The target is a nitroreductase family protein.

Target sequence: MELLDVMLKRRSTRKFNQEPITKEELDKILASALLAPTSMNRKPCNFMVVERKETLEELSKAKDHGADLISGADKAIVVVADTFLADTWIEDSSIALTYMHLMAAELDIGSCWVQIHLRSRDGVDSEEIVREILKIDDYYRVVGILALGHSDNIPKPHSLEDIDKNKIHFLV

Starting nanobody, numbered sequentially along its chain: DVQLQASGGGSVQAGGSLRLSCVASQNVSRFVFMGWYRQVPGSQRERVALIYRDKIFYAGSVEGRFTISRDNAKNSIYLQMNNLKPEDSAVYYCRASNIVAYWGQGTQVTVSS

Structure prediction before any mutation:
Amino acid sequence: MELLDVMLKRRSTRKFNQEPITKEELDKILASALLAPTSMNRKPCNFMVVERKETLEELSKAKDHGADLISGADKAIVVVADTFLADTWIEDSSIALTYMHLMAAELDIGSCWVQIHLRSRDGVDSEEIVREILKIDDYYRVVGILALGHSDNIPKPHSLEDIDKNKIHFLV
Amino acid sequence: DVQLQASGGGSVQAGGSLRLSCVASQNVSRFVFMGWYRQVPGSQRERVALIYRDKIFYAGSVEGRFTISRDNAKNSIYLQMNNLKPEDSAVYYCRASNIVAYWGQGTQVTVSS
């Protein structure tokens, strides 16, 4: 499959079925994250794989809106950045999340990027809530979580006809 | 699951010394961050000393007086506290982490004038 076709196919999936993600599939998704470029090749991101349903349920409650889908996922990958290593941890984490999201689409696995950074639950910082659930040290930051699962619904791919070309500006 | 056991607190007069010990139930070489924190009742815990990989950091108030170290063979980290001042009185906690943080129980340090 050509890369552009994968990009067109990639959609956020918020409802998952009971089919488990295989070790081989998970290994490819994690490999894509570890292959993602990082500033100065510092590689500050670590990936916590959450599989326990109780923990997925706790994570689903980490913010006011948009995390409920996690409770139905087969797995979630929490991207955890070492901020002593890199000051570009937001960018590095976002690239890794994007690589995983695209790899999941290539494998016909549903996924959704759940934003944690700059979000809250009842006025409490969602990042602090996630750190408490997973016992993550204060030295690490959390940009987002990728929820993963197979889905019975195959969303319609994006179309190149729908892109907004007015956002492209040539300065020749 | 990691257990951390802190010890070595006590009472001492100003200008004295104490050595705190923290023994881990697992190999300390696996941690990225290891440190000592202290807390006065009613205040937030503050970082006193930190080992990050091979780098060491101290709070400004203790630099030159306190020394953090580790002994991988004994699965331990230490805090040598010299020239103690009354303002060093607190409950001292060790902490270790590689993503997941583990805390020891506190050990009281009391420095009298």

All structures here are computed, and the effect of each change on binding is predicted rather than measured.

The first candidate changes the binder's tyrosine 52 to histidine, in CDR2, and is expected to be a stronger binder. The tyrosine hydrogen-bonds to the target's Asp82 and lies against Asp82 and Phe84. Histidine, a smaller polar ring, does the same and also reaches target Leu85, while the binder's Phe33 gains contact with Asp82. A closer fit to this target loop may explain the gain. The candidate becomes the working design.

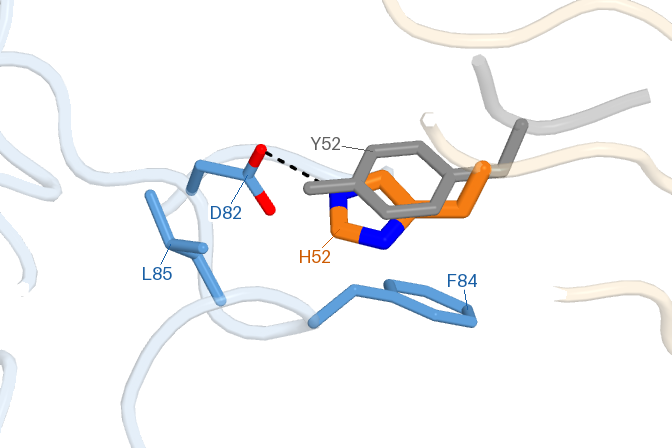
Tyrosine 52 to histidine, with the old side chain in gray, the new one in orange, and target Asp82, Phe84 and Leu85 in blue. Only one of the repeated predictions is pictured each time, with dashes for its possible hydrogen bonds; the text counts only contacts that most of the models share.

Changing phenylalanine 33 to methionine, in CDR1, is predicted to impair binding severely. The phenylalanine ring spans target Asp82, Phe84, Tyr139 and Tyr140, linking two loops. Methionine reaches only Phe84 and Tyr139, and the binder's Ile99 loses its backbone hydrogen bond to Tyr140. A flexible chain seems a poor substitute for a flat ring among these aromatic residues.

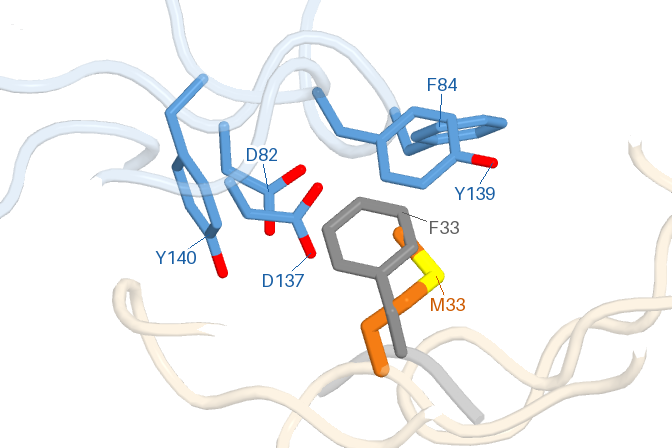
Phenylalanine 33 to methionine, beside target Asp82, Phe84, Tyr139 and Tyr140.

In CDR3, serine 97 to glycine together with isoleucine 99 to leucine makes the nanobody far less likely to bind, by the model. Ser97 normally hydrogen-bonds to target Asp137, and Ile99 nestles among target Asn46, Met48, Ile136 and Tyr140. The candidate cannot be placed reliably on the target, so its contacts are unknown. Losing the hydroxyl, loosening the loop or moving the side chain's branch point could each contribute.

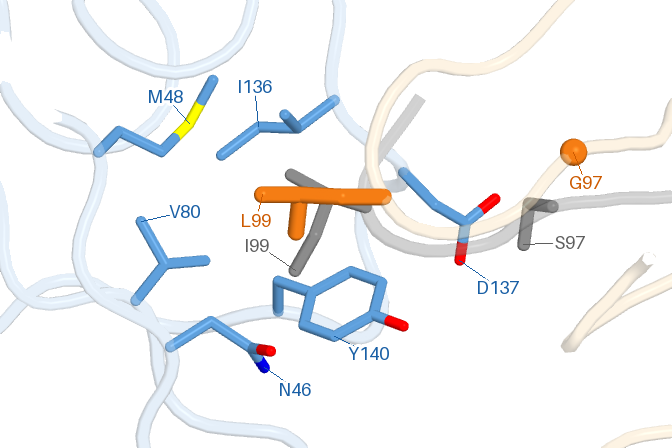
Serine 97 to glycine and isoleucine 99 to leucine, with target Met48, Ile136, Asp137 and Tyr140.

With valine 100 to isoleucine and alanine 101 to leucine, also in CDR3, predicted binding is much stronger. Val100 rests against target Lys135, whereas the longer Ile100 meets Met48, a hydrophobic partner on a target strand. Leu101 keeps alanine's contact with target Asp137 and makes a backbone hydrogen bond to Lys135, a bond seen in the starting nanobody but absent after the first change. The binder's Arg95 also settles against target Tyr139. The larger side chains probably bury more nonpolar surface, though this candidate cannot divide the credit between them. Both join the working design.

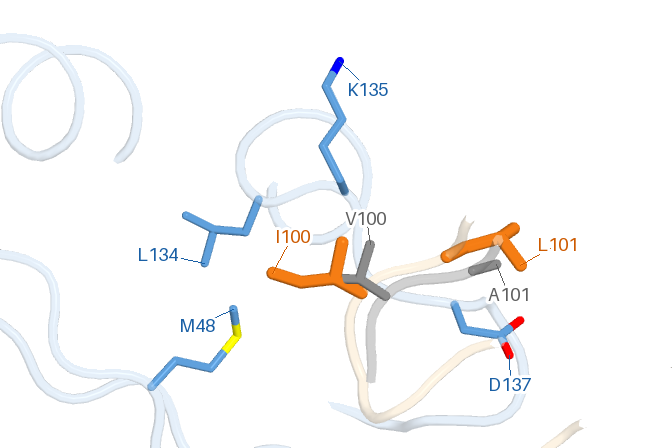
Valine 100 to isoleucine and alanine 101 to leucine, with target Met48, Leu134, Lys135 and Asp137.

The next candidate takes phenylalanine 33 to aspartate and is expected to be a far weaker binder. No dependable model of the complex emerges. The change removes the ring that touches target Phe84, Tyr139 and Tyr140, and would put a negative charge near target Asp82, so lost packing and repulsion are both plausible causes.

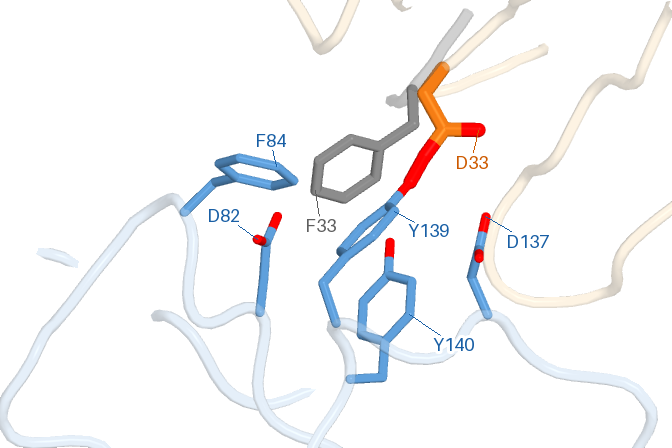
Phenylalanine 33 to aspartate, beside target Asp82, Phe84, Tyr139 and Tyr140.

Pairing phenylalanine 57 to methionine in CDR2 with arginine 95 to lysine in CDR3 is predicted to impair binding. Methionine still touches target Phe84, as the ring did. Arginine forms salt bridges with target Asp137 and Asp138 and leans on Tyr139; lysine keeps all of this except the bridge to Asp138. Its compact amine may serve this acidic loop less well than a broad guanidinium group, but the missing ring at position 57 could matter too.

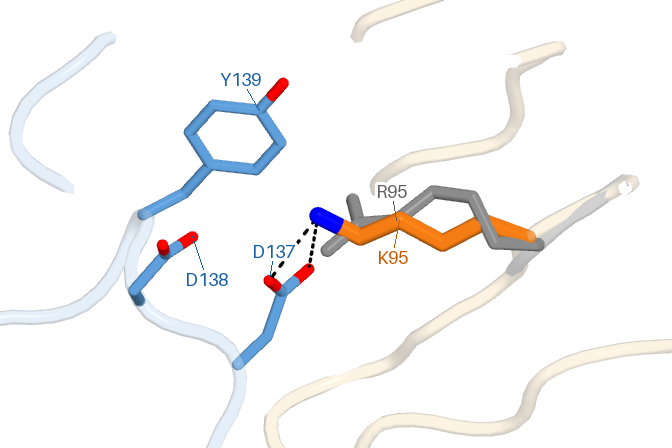
Arginine 95 to lysine, beside target Asp137, Asp138 and Tyr139.

Phenylalanine 57 to tyrosine, combined with isoleucine 99 to valine, is predicted to improve binding. Tyr57 keeps a ring against target Phe84. Val99 occupies the same site as isoleucine, among target Asn46, Met48, Val80, Ile136 and Tyr140, with the same backbone hydrogen bonds to Asp137 and Tyr140. The contacts therefore do not explain the gain or show which change supplies it. Both are carried into the working design.

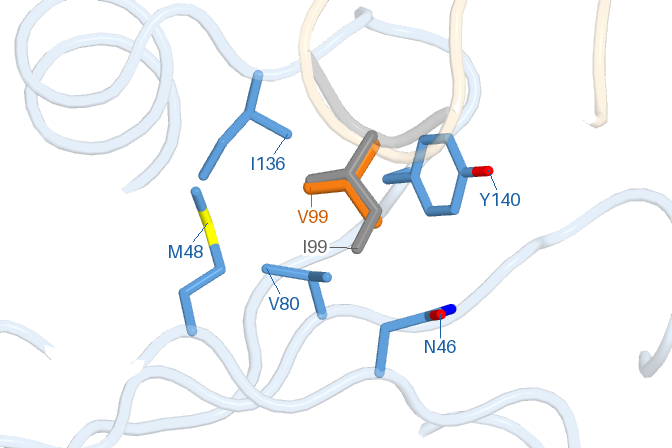
Isoleucine 99 to valine, among target Asn46, Met48, Val80, Ile136 and Tyr140.

Returning valine 99 to isoleucine while changing leucine 101 to serine gives much weaker predicted binding. Position 99 keeps its partners. Ser101 still touches target Asp137 but loses the backbone hydrogen bond to Lys135, and a regained salt bridge from binder Arg95 to target Asp138 does not compensate. A small polar residue may hold this stretch of CDR3 in place less well than leucine, although its effect is not isolated here.

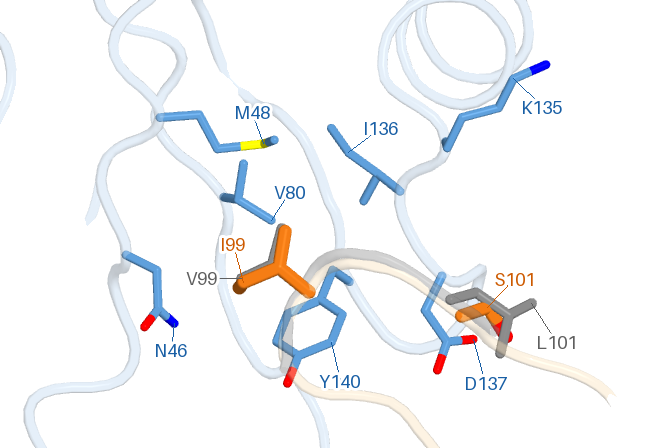
Valine 99 to isoleucine and leucine 101 to serine, with target Met48, Lys135, Asp137 and Tyr140.

On its own, leucine 101 to alanine leaves the nanobody less likely to bind, by the model. Alanine retains both the backbone bond to target Lys135 and the contact with Asp137. The leucine side chain thus appears to contribute something beyond that bond, perhaps by covering more surface or steadying the loop. Leu101 stays.

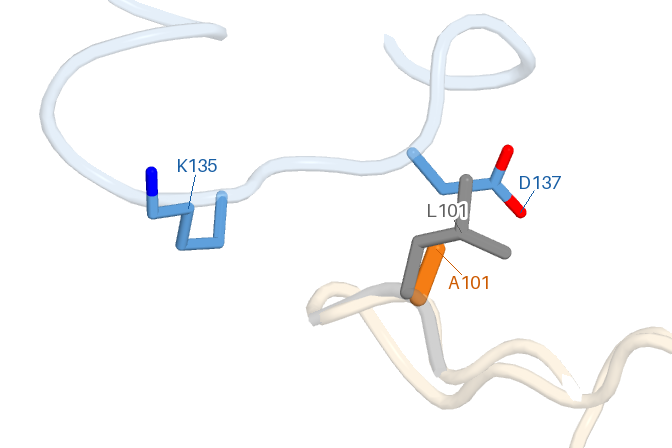
Leucine 101 to alanine, beside target Lys135 and Asp137.

A candidate with only arginine 95 to tyrosine is expected to be a weaker binder. Tyrosine lies against target Tyr139 as arginine does, but it is uncharged, and the salt bridge to Asp137 disappears. This suggests that positive charge is useful next to the target's acidic loop and that aromatic contact cannot replace it.

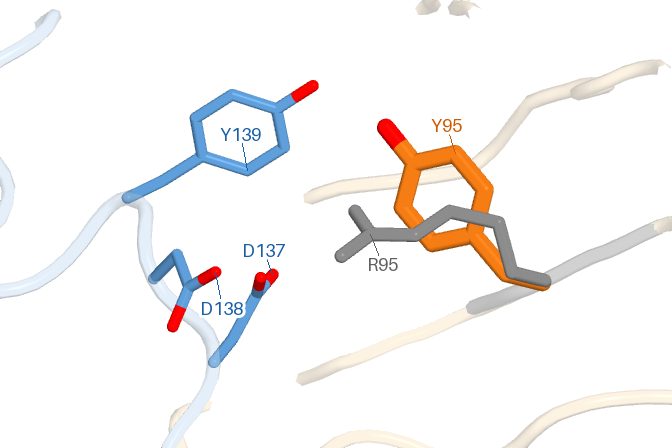
Arginine 95 to tyrosine, beside target Asp137, Asp138 and Tyr139.

When leucine 50 to asparagine, in CDR2, accompanies arginine 95 to tyrosine, predicted binding is far weaker. The salt bridge to target Asp137 is again missing. Asn50 trades leucine's nonpolar contacts with target Phe84 and Tyr139 for a hydrogen bond to Tyr139, while the binder's framework Tyr37 loses its own bond to that residue. The drop exceeds that of Tyr95 alone, which points to a need for hydrophobic packing at position 50.

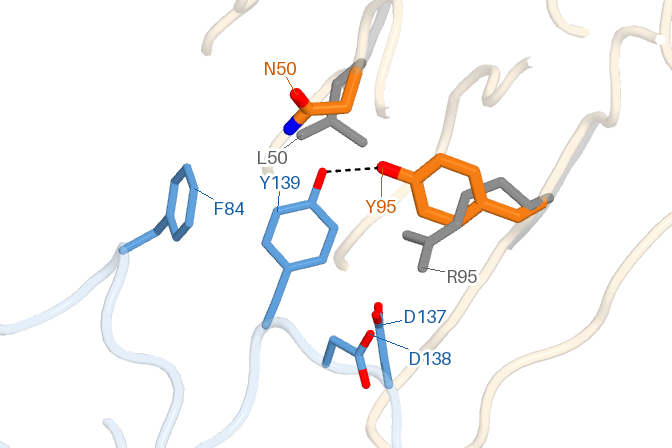
Leucine 50 to asparagine and arginine 95 to tyrosine, with target Phe84, Asp137, Asp138 and Tyr139.

Isoleucine 100 to leucine plus leucine 101 to histidine is predicted to impair binding greatly. Position 100 shifts from target Met48 to Lys135. His101 stays next to target Asp137 but lacks the backbone bond to Lys135, and binder Arg95 comes away from target Tyr139. The contacts gained with Ile100 and Leu101 are undone, suggesting that side-chain shape matters here as well as size.

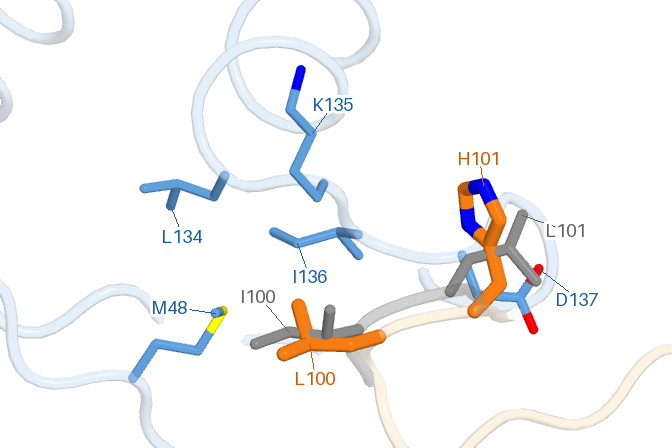
Isoleucine 100 to leucine and leucine 101 to histidine, with target Met48, Lys135 and Asp137.

Changing arginine 53 to asparagine in CDR2 and serine 97 to valine in CDR3 yields a candidate expected to bind much more weakly. Arg53 lies along target Leu85, which the shorter asparagine only grazes. Val97 touches target Asp137 and Tyr140 but has no hydroxyl to bond with the aspartate. Binder Arg95 gains a salt bridge to target Asp138 and leaves Tyr139. Putting a nonpolar group beside a carboxylate is a likely cost, though either change could be responsible.

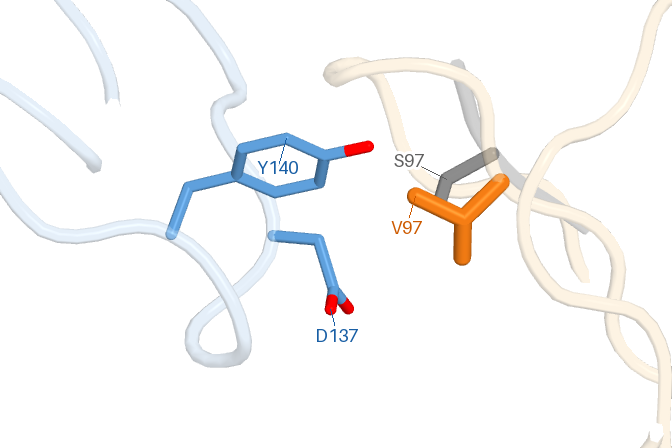
Serine 97 to valine, beside target Asp137 and Tyr140.

With phenylalanine 33 to tyrosine and leucine 101 to serine, the nanobody is far less likely to bind, by the model. Each new hydroxyl finds a partner on the target, Tyr33 bonding to Asp82 and Ser101 to Asp137, and binder Arg95 adds a bridge to Asp138. However, the backbone bond from position 101 to target Lys135 goes, and binder His52 fits less closely against Asp82. New polar bonds must repay the cost of displacing water, which may be why they fail to offset these losses.

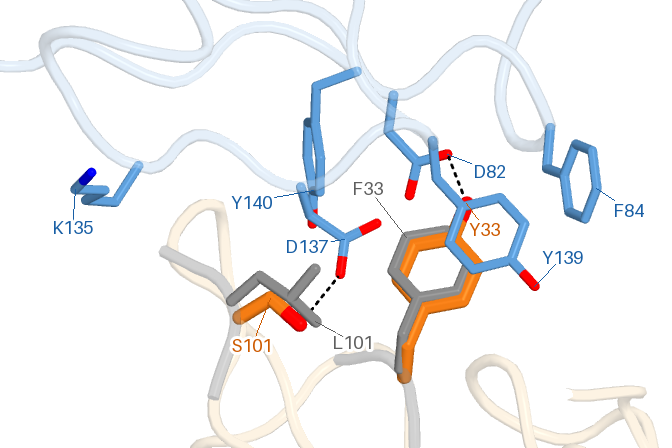
Phenylalanine 33 to tyrosine and leucine 101 to serine, with target Asp82, Phe84, Lys135 and Asp137.

Valine 99 to isoleucine alongside isoleucine 100 to threonine weakens predicted binding. The contacts at position 99 are again unchanged. Threonine is branched like isoleucine but smaller and polar, and it leaves target Met48, merely brushing Leu134 and Lys135. That fits a role for hydrophobic contact with Met48, although the reversal at 99 may share the cost.

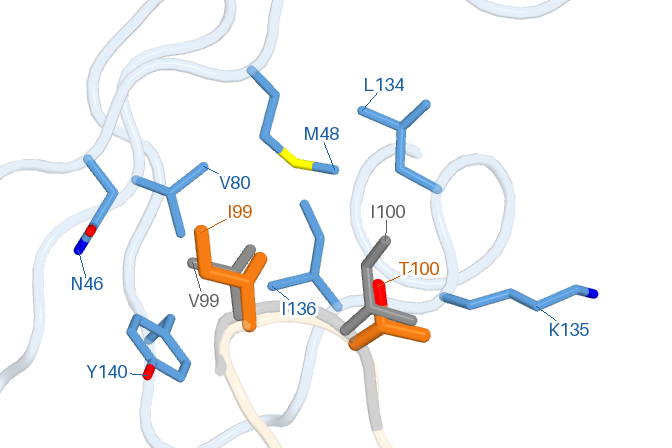
Valine 99 to isoleucine and isoleucine 100 to threonine, with target Met48, Val80, Leu134 and Lys135.

A candidate combining phenylalanine 33 to leucine with serine 97 to phenylalanine is expected to be a much weaker binder. Its position on the target is too uncertain for contacts to be read. Leucine presumably covers less of target Phe84, Tyr139 and Tyr140 than the ring does, and a bulky Phe97 may not fit where serine bonds to Asp137.

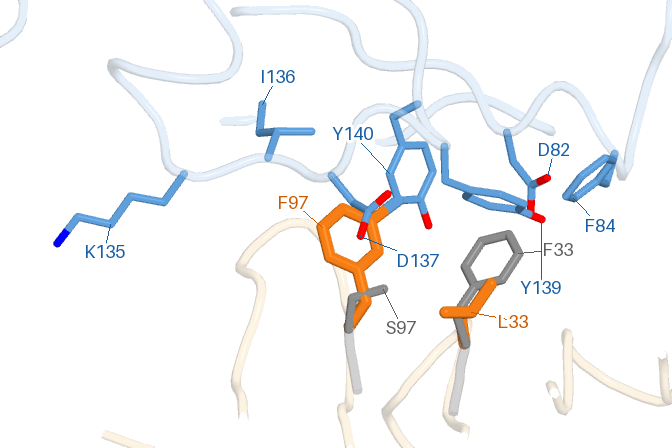
Phenylalanine 33 to leucine and serine 97 to phenylalanine, with target Phe84, Asp137, Tyr139 and Tyr140.

Together, leucine 50 to tyrosine and leucine 101 to isoleucine are predicted to impair binding sharply. Ile101 preserves leucine's interactions with target Lys135 and Asp137 and adds Ile136. Tyr50, by contrast, gives up target Phe84 and Tyr139 without finding a consistent partner, and binder Phe33 loses target Asp82, Phe84 and Tyr140. The pattern suggests that a large ring at 50 disrupts the aromatic cluster, though that change is not tested alone.

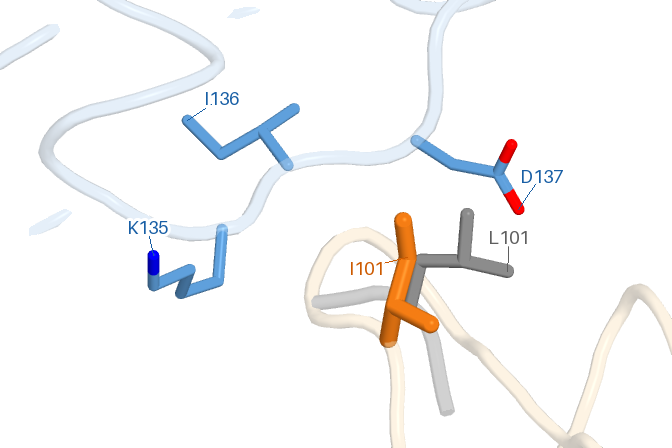
Leucine 101 to isoleucine, beside target Lys135, Ile136 and Asp137.

For tyrosine 57 to asparagine with serine 97 to valine, predicted binding is much weaker. Asn57 makes no lasting contact where the ring met target Phe84, and Val97 again lacks the hydrogen bond to target Asp137. Binder Leu50 also parts from Phe84, and binder His52 loses its close fit against target Asp82. Both target loops appear to be held more loosely.

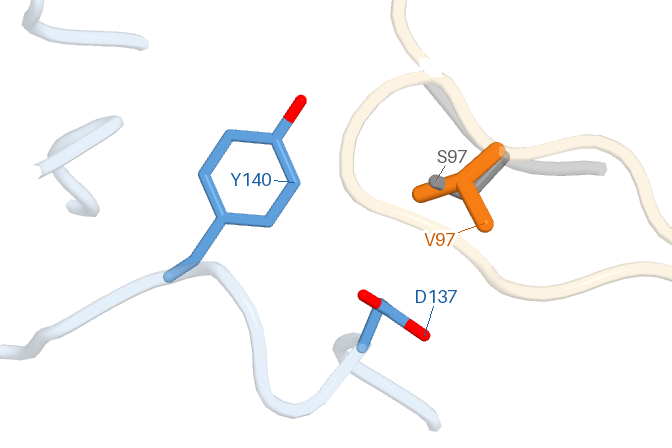
Serine 97 to valine, shown with target Asp137 and Tyr140.

The best design overall is the working design, which carries tyrosine 52 to histidine, phenylalanine 57 to tyrosine, isoleucine 99 to valine, valine 100 to isoleucine and alanine 101 to leucine. It is expected to be a far stronger binder than the starting nanobody, and its interface is modelled with confidence.

Final sequence: DVQLQASGGGSVQAGGSLRLSCVASQNVSRFVFMGWYRQVPGSQRERVALIHRDKIYYAGSVEGRFTISRDNAKNSIYLQMNNLKPEDSAVYYCRASNVILYWGQGTQVTVSS

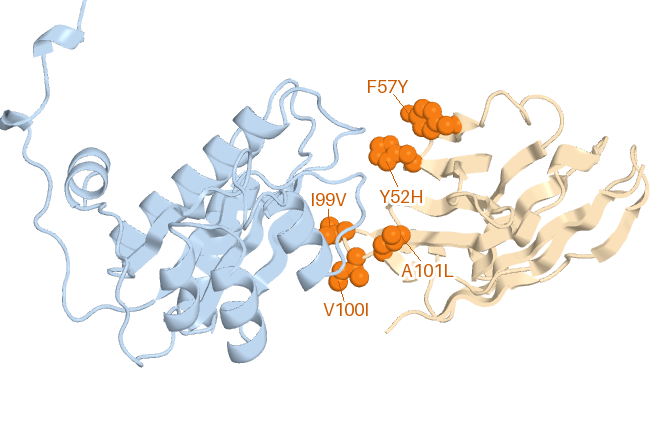
The whole final complex, with the target in pale blue, the binder in pale orange and the side chains that differ from the start as orange spheres.

The predictions favor a binder that surrounds the target's Phe84 and Tyr139 with well-fitted rings and nonpolar groups: phenylalanine at 33, leucine at 50 and an aromatic residue at 57. Around them, binder His52 bonds to target Asp82 and reaches Leu85, while framework Tyr37 and Arg47 bond to target Tyr139. At target Asp137, the preference is for arginine at 95 and a small hydrogen-bonding serine at 97. The CDR3 backbone should pair with target Lys135 and Asp137 while carrying aliphatic side chains: a compact valine at 99 near target Val80 and Ile136, isoleucine at 100 against target Met48, and leucine at 101.

The predictions argue directly against methionine or aspartate at 33, tyrosine at 95 and alanine at 101. With less certainty, because the changes come in pairs, they also discourage polar residues at 100 and 101, asparagine at 50 or 57, a large ring at 50 and removal of the hydroxyl at 97. In these models, an extra hydrogen bond or salt bridge does not rescue a candidate that gives up hydrophobic fit or backbone pairing.